# Reading a nanobody interface on a Corynebacterium transcriptional regulator

A proline, set in a loop between a glycine and a phenylalanine, marks our site on the target, a transcriptional regulator from Corynebacterium. The binder is a nanobody. Every structure and binding effect here is predicted by computation, and none is measured in a laboratory.

Target sequence: MPFGLRKCYAIPGSLDELRGPFDGMILLPQSIHWAKKGGSTVDLSTPGGRSIAYGAALGEGTLEQVCAIVNRDHLLGDWVAIPKSIRMTALWESRFDELERTLTDQQCAYYASFPNEF

Starting nanobody: QVQLQESGGGLVQAGGSLTLSCAVSGLTVSTYDMGWFRQAPGKEREFVAAISSKVDILYYTDSVKGRFTISRDNAKNTVFLQMNSLKPEDTAVYYCAAGDRMFTGSRRTIDSVDYWGQGTQVTVSS

Here is the predicted structure of the unmutated complex.
């Protein structure tokens, strides 16, 4: 099984658990963003900063990190633009109707069918 | 009973440094969002920096980026604010703050704070 289908992602039970800041500066821990020692500071008031932070958190973060970094309203607005794997996309879109659908029902059913034990 | 006690304020020349401390009793600093706010004369209290519960995600307002560092010592139940390259505009009373959902940004402001300290004065002279 390809790595992309075996990888597990932290997904909250509700979008209301996503309580990250709406704006301001955030220091991404090196555990989820390996750009340099001590992490990377990004500006969450910009789409570019959010793309970096949310891509890193959704792709590599623990549940606590995802919920502390990602803002619910910004996630909904930024969803299409965030860099994400097709499997992560399927897991989130199949669970949360609020997200703009980018995959077909067949794609969601297939890619979300693999175990997500994290 | 929750108490947040700030210390380390004072008078410093522009370009100088100060370390603020917030000794906490009645709650565990690792399980709360902890942060610092400041209030300059004639202005509203504004967010400066925060550290998230459990996972130590650090948040800062734009004006202190690269100059201020928040940290937490769980063993001492204490939160710190290292302030470097101080400017006269940093002159304010600095308040330690705690909340189970306290955060950065305008929406996550004073109304999200559950507990406040008494404040410590920081004065930056030119």
């Amino acid at each position: 099984m390809p790595f992309g289908l075996r990888k597990c992602y932290a997904i909250p039970g509700s979008l209301d658990e996503l309580r990250g800041p709406f704006d301001g500066m955030i220091l991404l821990p090196q555990s989820i963003h390996w750009a340099k020692k001590g992490g990377s500071t990004v500006d969450l008031s910009t789409p570019g900063g959010r793309s970096i932070a949310y891509g890193a958190a959704l792709g590599e973060g623990t549940l606590e990190q995802v919920c502390a970094i990602v803002n619910r309203d910004h996630l909904l607005g930024d969803w299409v633009a965030i860099p994400k794997s097709i499997r992560m996309t399927a897991l989130w879109e199949s669970r949360f109707d609020e997200l703009e659908r980018t995959l077909t029902d067949q794609q969601c059913a297939y890619y979300a069918s693999f175990p997500n034990e994290f | 009973q929750v108490q947040l006690q700030e210390s380390g304020g004072g008078l410093v020349q522009a370009g100088g440094s100060l370390t603020l401390s917030c000794a906490v009793s009645g709650l565990t600093v690792s399980t709360y969002d902890m942060g610092w706010f400041r209030q300059a004369p004639g202005k509203e209290r504004e967010f400066v920096a925060a550290i998230s519960s459990k996972v130590d995600i650090l948040y800062y307002t734009d004006s202190v980026k690269g100059r201020f560092t928040i940290s937490r010592d769980n063993a001492k139940n204490t939160v710190f604010l290292q302030m470097n390259s101080l400017k006269p505009e940093d002159t304010a009373v600095y308040y330690c703050a705690a909340g189970d959902r306290m955060f950065t940004g305008s929406r996550r402001t004073i109304d999200s704070v559950d507990y406040w300290g008494q404040g410590t004065q920081v004065t930056v002279s030119s």

Numbering runs sequentially along each chain. Initially, the nanobody's CDR2 lays Y59 against that proline, target P21, while binder L58 and Y60 form backbone hydrogen bonds with target L27 and M25. Each mutant is compared with the parent sequence, meaning the best design so far.

## 1. Y59W+T104M+R108Q

What happens when Y59W+T104M+R108Q enlarges a CDR2 ring and alters CDR3? Predicted binding is about the same, and the parent sequence stays. Tyrosine touches target P21 and I26 and hydrogen-bonds to the A68 backbone. Tryptophan keeps P21 but lies along target D23, G24 and M25, bonding to the D23 backbone instead. Binder M104 meets target R19, while position 108 loses its faint touch on P21.

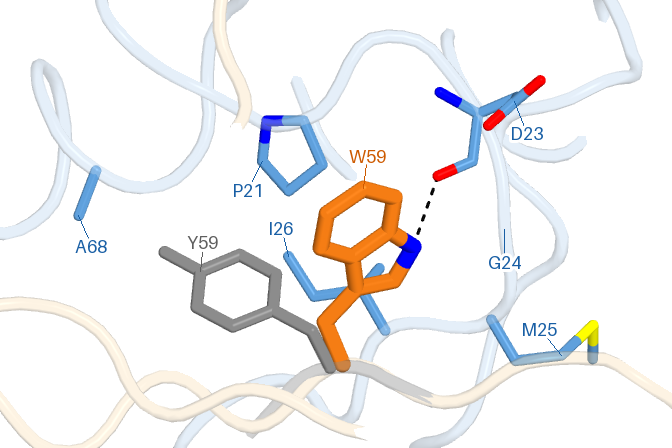
Y59W is shown with target P21, D23, I26 and A68, the old side chain in gray, the new in orange and the target in blue. Each close-up shows one of several predicted models, with close polar atoms joined by dashes; some don't hold up in repeat predictions, and the text doesn't count them.

## 2. I57F

How does CDR2 respond to the added ring of I57F? This mutant is expected to be a much weaker binder. Isoleucine nestles among target I26, P29 and I69. Phenylalanine may be too bulky for that hydrophobic patch, though the mutant cannot be placed reliably enough to tell.

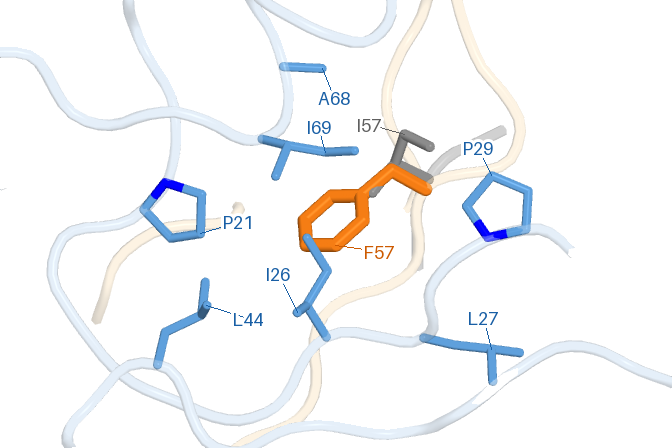
I57F is overlaid on the parent's pose beside target I26, P29 and I69.

## 3. I57T+G105Q

And the polar pair I57T+G105Q? It is computed to be strongly unfavorable, with no dependable bound structure. Threonine would offer target I26, P29 and I69 less hydrocarbon, a plausible cost. Binder G105 has no lasting contact to lose, but replacing a glycine could also disturb CDR3.

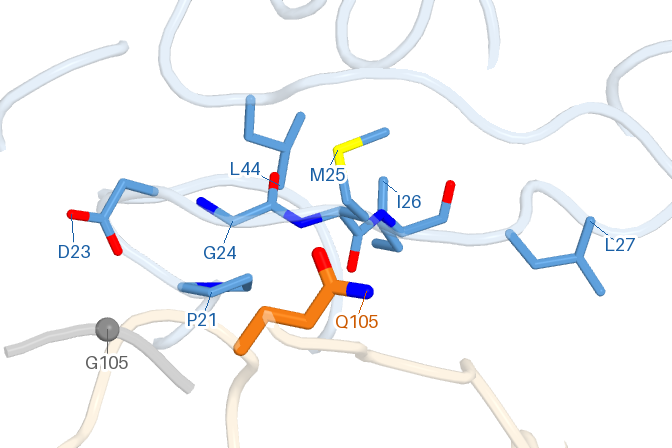
G105Q is overlaid on the parent's pose with target P21, D23 and I26.

## 4. I57L+L58I

Does swapping two neighbors, I57L+L58I, matter? The swap is computed to be favorable and becomes the parent sequence. Binder L57 keeps target I26 and I69, leaving P29 to binder D56, and I58 preserves the backbone pairing with target L27. Binder V55 gains a backbone hydrogen bond to target Q65 and contact with A68. The altered branching may seat CDR2 better, though neither substitution is tested alone.

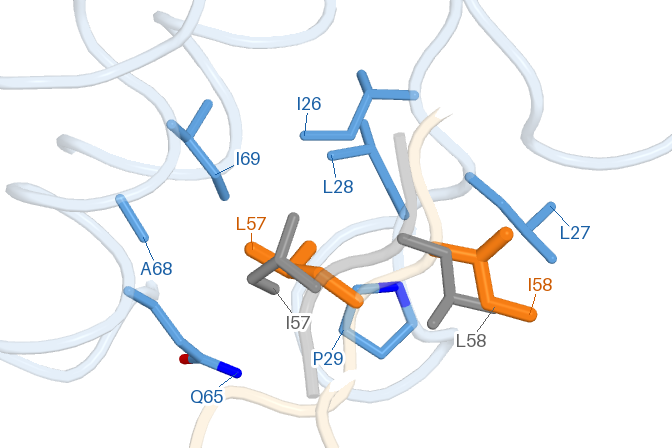
I57L+L58I is shown with target I26, L27, P29 and I69.

## 5. M102L+G105D

What comes of M102L+G105D, which adds an acid to CDR3? The mutant is expected to be a stronger binder, and both substitutions carry forward. Position 102 stays off the target, and D105 makes the same backbone hydrogen bond to target R19 that glycine makes in the parent. Attraction to that arginine might help, but the unchanged contacts do not explain the gain.

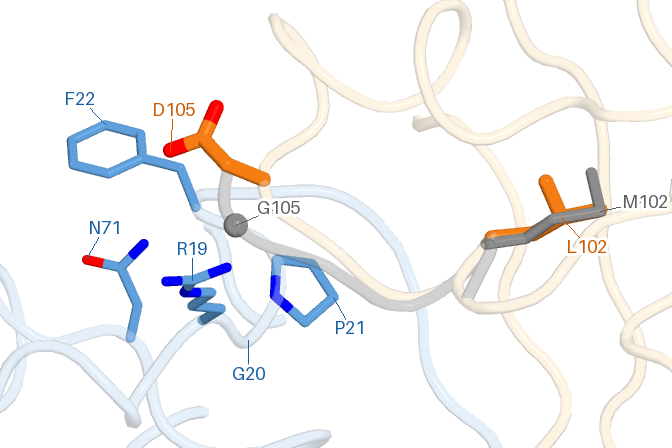
M102L+G105D is shown near target R19, P21 and F22.

## 6. F103L+S106N+R108Y

Where does F103L+S106N+R108Y take CDR3? The combination is computed to be unfavorable. Position 103 still grazes target R19 and A68, while position 106 shifts its light touch from target D23 to P21 and F22. Position 108 leaves target R19, and framework D62 loses a hydrogen bond to target S45. These losses may matter, but no single substitution can be blamed.

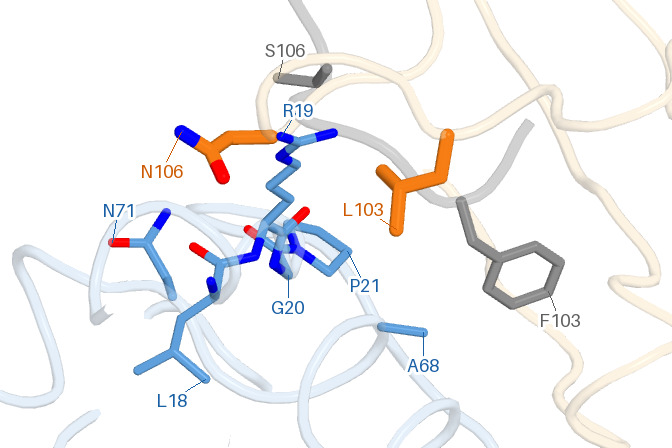
F103L+S106N is shown near target R19, P21 and A68, with the parent overlaid on the mutant's pose.

## 7. D111E

What about lengthening a CDR3 acid with D111E? The change is computed to be neutral and is not kept. Both side chains carry the same charge, and neither holds a contact with the target.

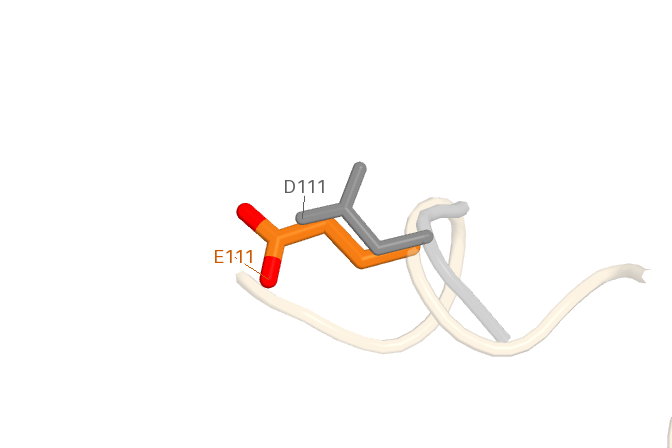
D111E is shown with no target residue close enough to draw.

## 8. Y59Q+D105V+R108N

How does Y59Q+D105V+R108N fare? It is expected to be a far weaker binder, and its placement is uncertain. In the parent sequence, Y59 now covers target P21, G24 and M25 and bonds to the D23 backbone. Binder D105 pairs with the backbone of target R19, which R108 brushes. Losing the ring is a plausible cause, entangled here with two changes of charge.

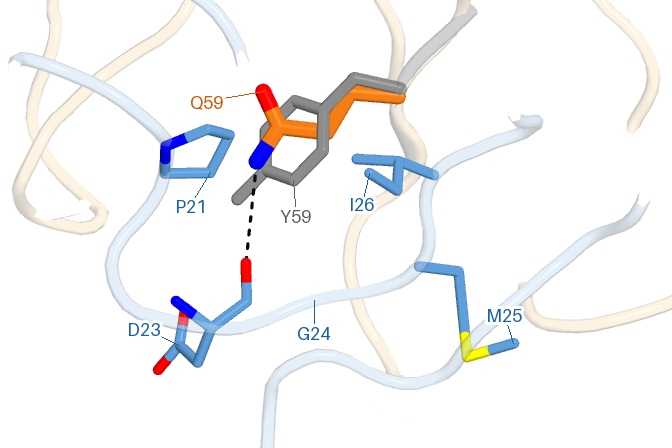
Y59Q is shown with target P21, D23, G24 and M25.

## 9. D105W

What does a large aromatic do in D105W? This substitution is computed to be unfavorable. Tryptophan leans on target F22, but the backbone hydrogen bond to R19 disappears. Binder Y59 shifts from target G24 to I26, and binder R101 moves clear of the like-charged R19. Apparently neither the new packing nor that relief repays the lost bond and acid.

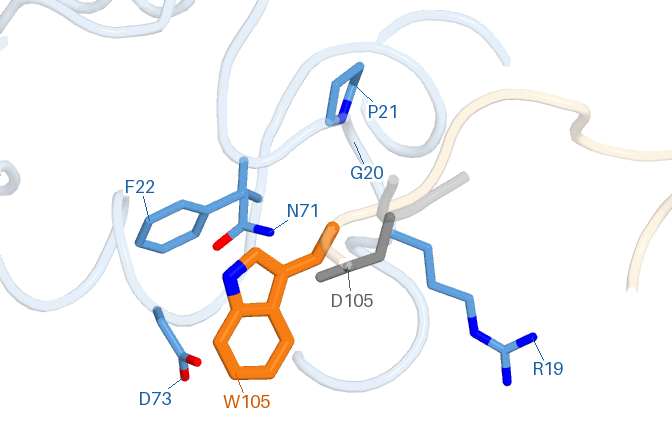
D105W is shown beside target R19, P21 and F22.

## 10. D100E+F103I+S106N

What if asparagine returns in different company, as D100E+F103I+S106N? This mutant is expected to be a stronger binder and becomes the parent sequence. Where serine only grazes target D23, N106 hydrogen-bonds to its side chain and to the backbones of F22 and D23. Binder I103 skims target P21 and A68, and position 100 stays unengaged. The new bonds probably help, but their absence in mutant 6 suggests that asparagine depends on the surrounding loop.

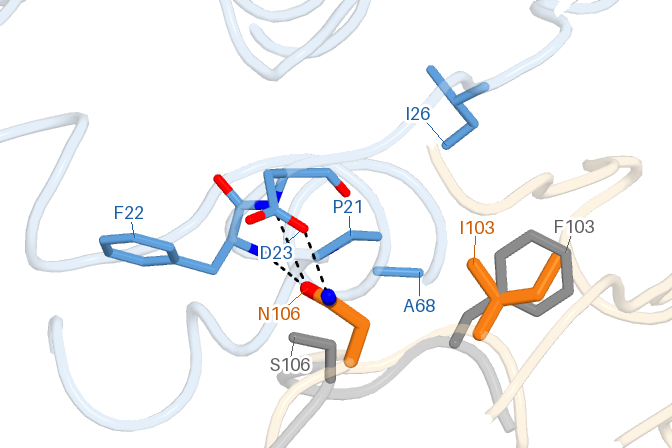
F103I+S106N is shown with target P21, F22, D23 and A68.

## 11. Y59E+T104V

What follows from Y59E+T104V? The pair is computed to be highly unfavorable, leaving no trustworthy bound model. Glutamate removes the ring resting on target P21 and G24 and could bring negative charge near D23. Valine lacks the hydroxyl with which binder T104 bonds to the backbone of target R19. Either change could contribute.

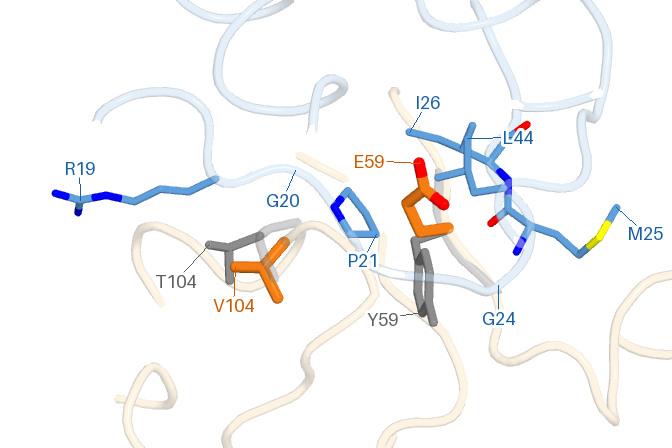
Y59E+T104V is overlaid on the parent's pose near target R19, P21 and G24.

## 12. T109A

Does trimming CDR3 with T109A make a difference? Expected binding is essentially unchanged, so the parent sequence stands. Neither threonine nor alanine engages the target consistently.

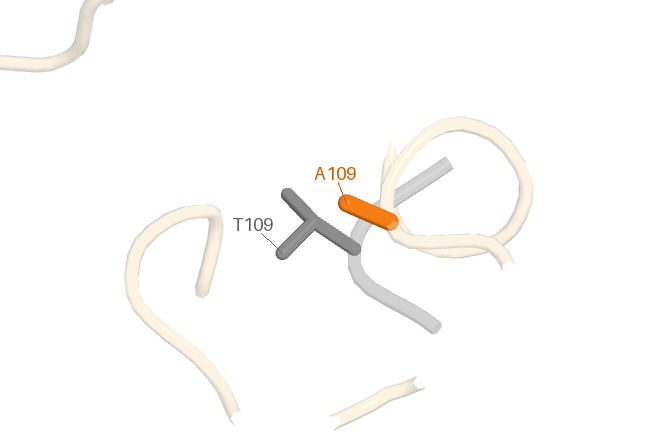
T109A is shown without any target residue in drawing range.

## 13. N106I+R107I

How do the two hydrophobic side chains of N106I+R107I compare with polar ones? The mutant is expected to be a weaker binder. Binder N106's hydrogen bonds to target F22 and D23 vanish, as do R107's contact with F22 and its salt bridge to target D73. Neither isoleucine finds a steady partner, suggesting that this stretch relies on polar groups.

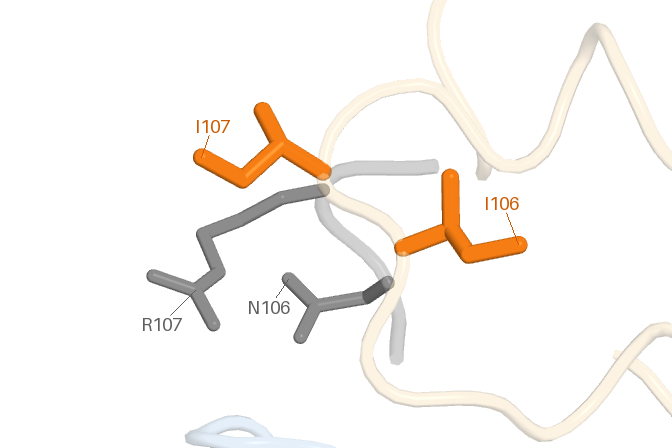
N106I+R107I is shown with the parent overlaid on the mutant's pose and no target residue near enough to draw.

## 14. S52Y

What should we expect from S52Y in CDR2? It is computed to be favorable and joins the parent sequence. Neither serine nor tyrosine makes lasting contact with the target, yet binder T104 now rests against target A68 and bonds to its backbone. The effect seems indirect, perhaps through the ring supporting CDR3.

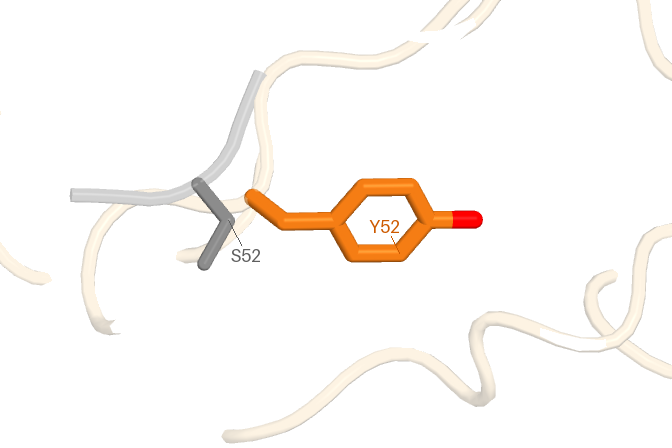
S52Y is shown with no target residue close enough to include.

## 15. D56E+D105N

How much do the conservative changes D56E+D105N matter? Together they are computed to be unfavorable. Binder E56 retains target P29, but N105 merely brushes target R19 and P21, losing the backbone pairing. Hydrogen bonds from binder D62 to target S45 and from binder N106 to the target D23 backbone also go. A loosened network is a reasonable reading, though either substitution could cause it.

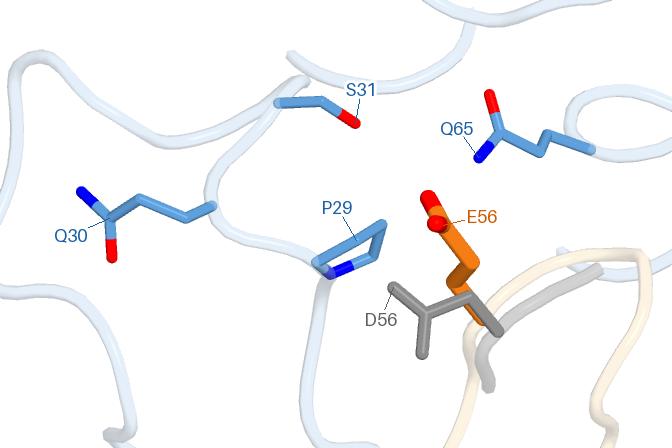
D56E is shown near target P29, Q30 and Q65.

## 16. I58V+T104A+N106L

What is the effect of I58V+T104A+N106L? This mutant is expected to be a weaker binder. Binder V58 still pairs with target L27. Binder A104 touches target A68 and L106 touches target P21, but both positions lose their hydrogen bonds. CDR2 also shifts, with L57 trading target I26 for P29 and A68, and Y59 losing its bond to target D23. The added packing apparently cannot replace what is lost.

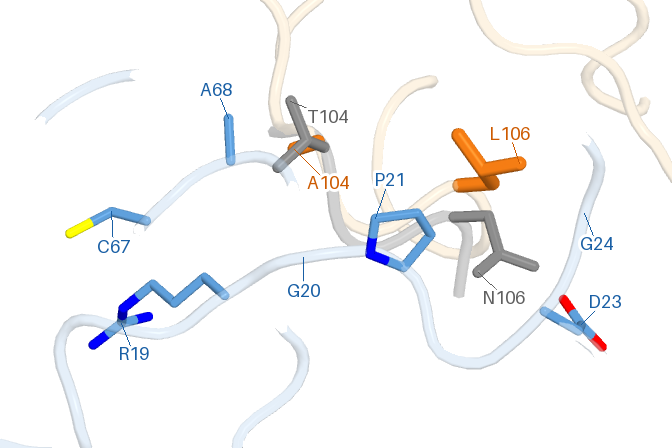
T104A+N106L is shown with target R19, P21, D23 and A68.

## What this target wants

The best design overall is mutant 14, which carries S52Y+I57L+L58I+D100E+M102L+F103I+G105D+S106N. It is expected to be a much stronger binder than the starting nanobody, and its interface is modelled with confidence.

Final sequence: QVQLQESGGGLVQAGGSLTLSCAVSGLTVSTYDMGWFRQAPGKEREFVAAIYSKVDLIYYTDSVKGRFTISRDNAKNTVFLQMNSLKPEDTAVYYCAAGERLITDNRRTIDSVDYWGQGTQVTVSS

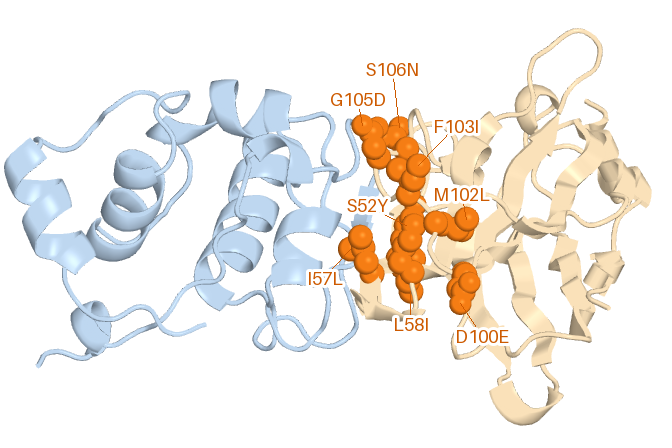
The whole final complex shows the target in pale blue and the nanobody in pale orange, with side chains that differ from the start as orange spheres.

The predictions favor a binder that pairs its backbone, at positions 58 and 60, with target L27 and M25. Alongside, they favor a medium aliphatic side chain at 57 against target I26 and I69, and an aromatic ring at 59 over target P21. Binder V55 rests on the target helix, while framework D62 bonds to target S45 and framework K65 forms a salt bridge with target D43.

In CDR3, the predictions favor polar residues: threonine at 104 for the backbones of target R19 and A68, aspartate at 105 beside R19, asparagine at 106 for target F22 and D23, and arginine at 107 against F22. Tyrosine at binder position 52 appears to help indirectly.

They disfavor phenylalanine at 57 and tryptophan at 105. Less certainly, because these changes come in combinations, they also argue against threonine at 57, removing the ring at 59, and replacing CDR3's polar contacts with hydrophobic side chains.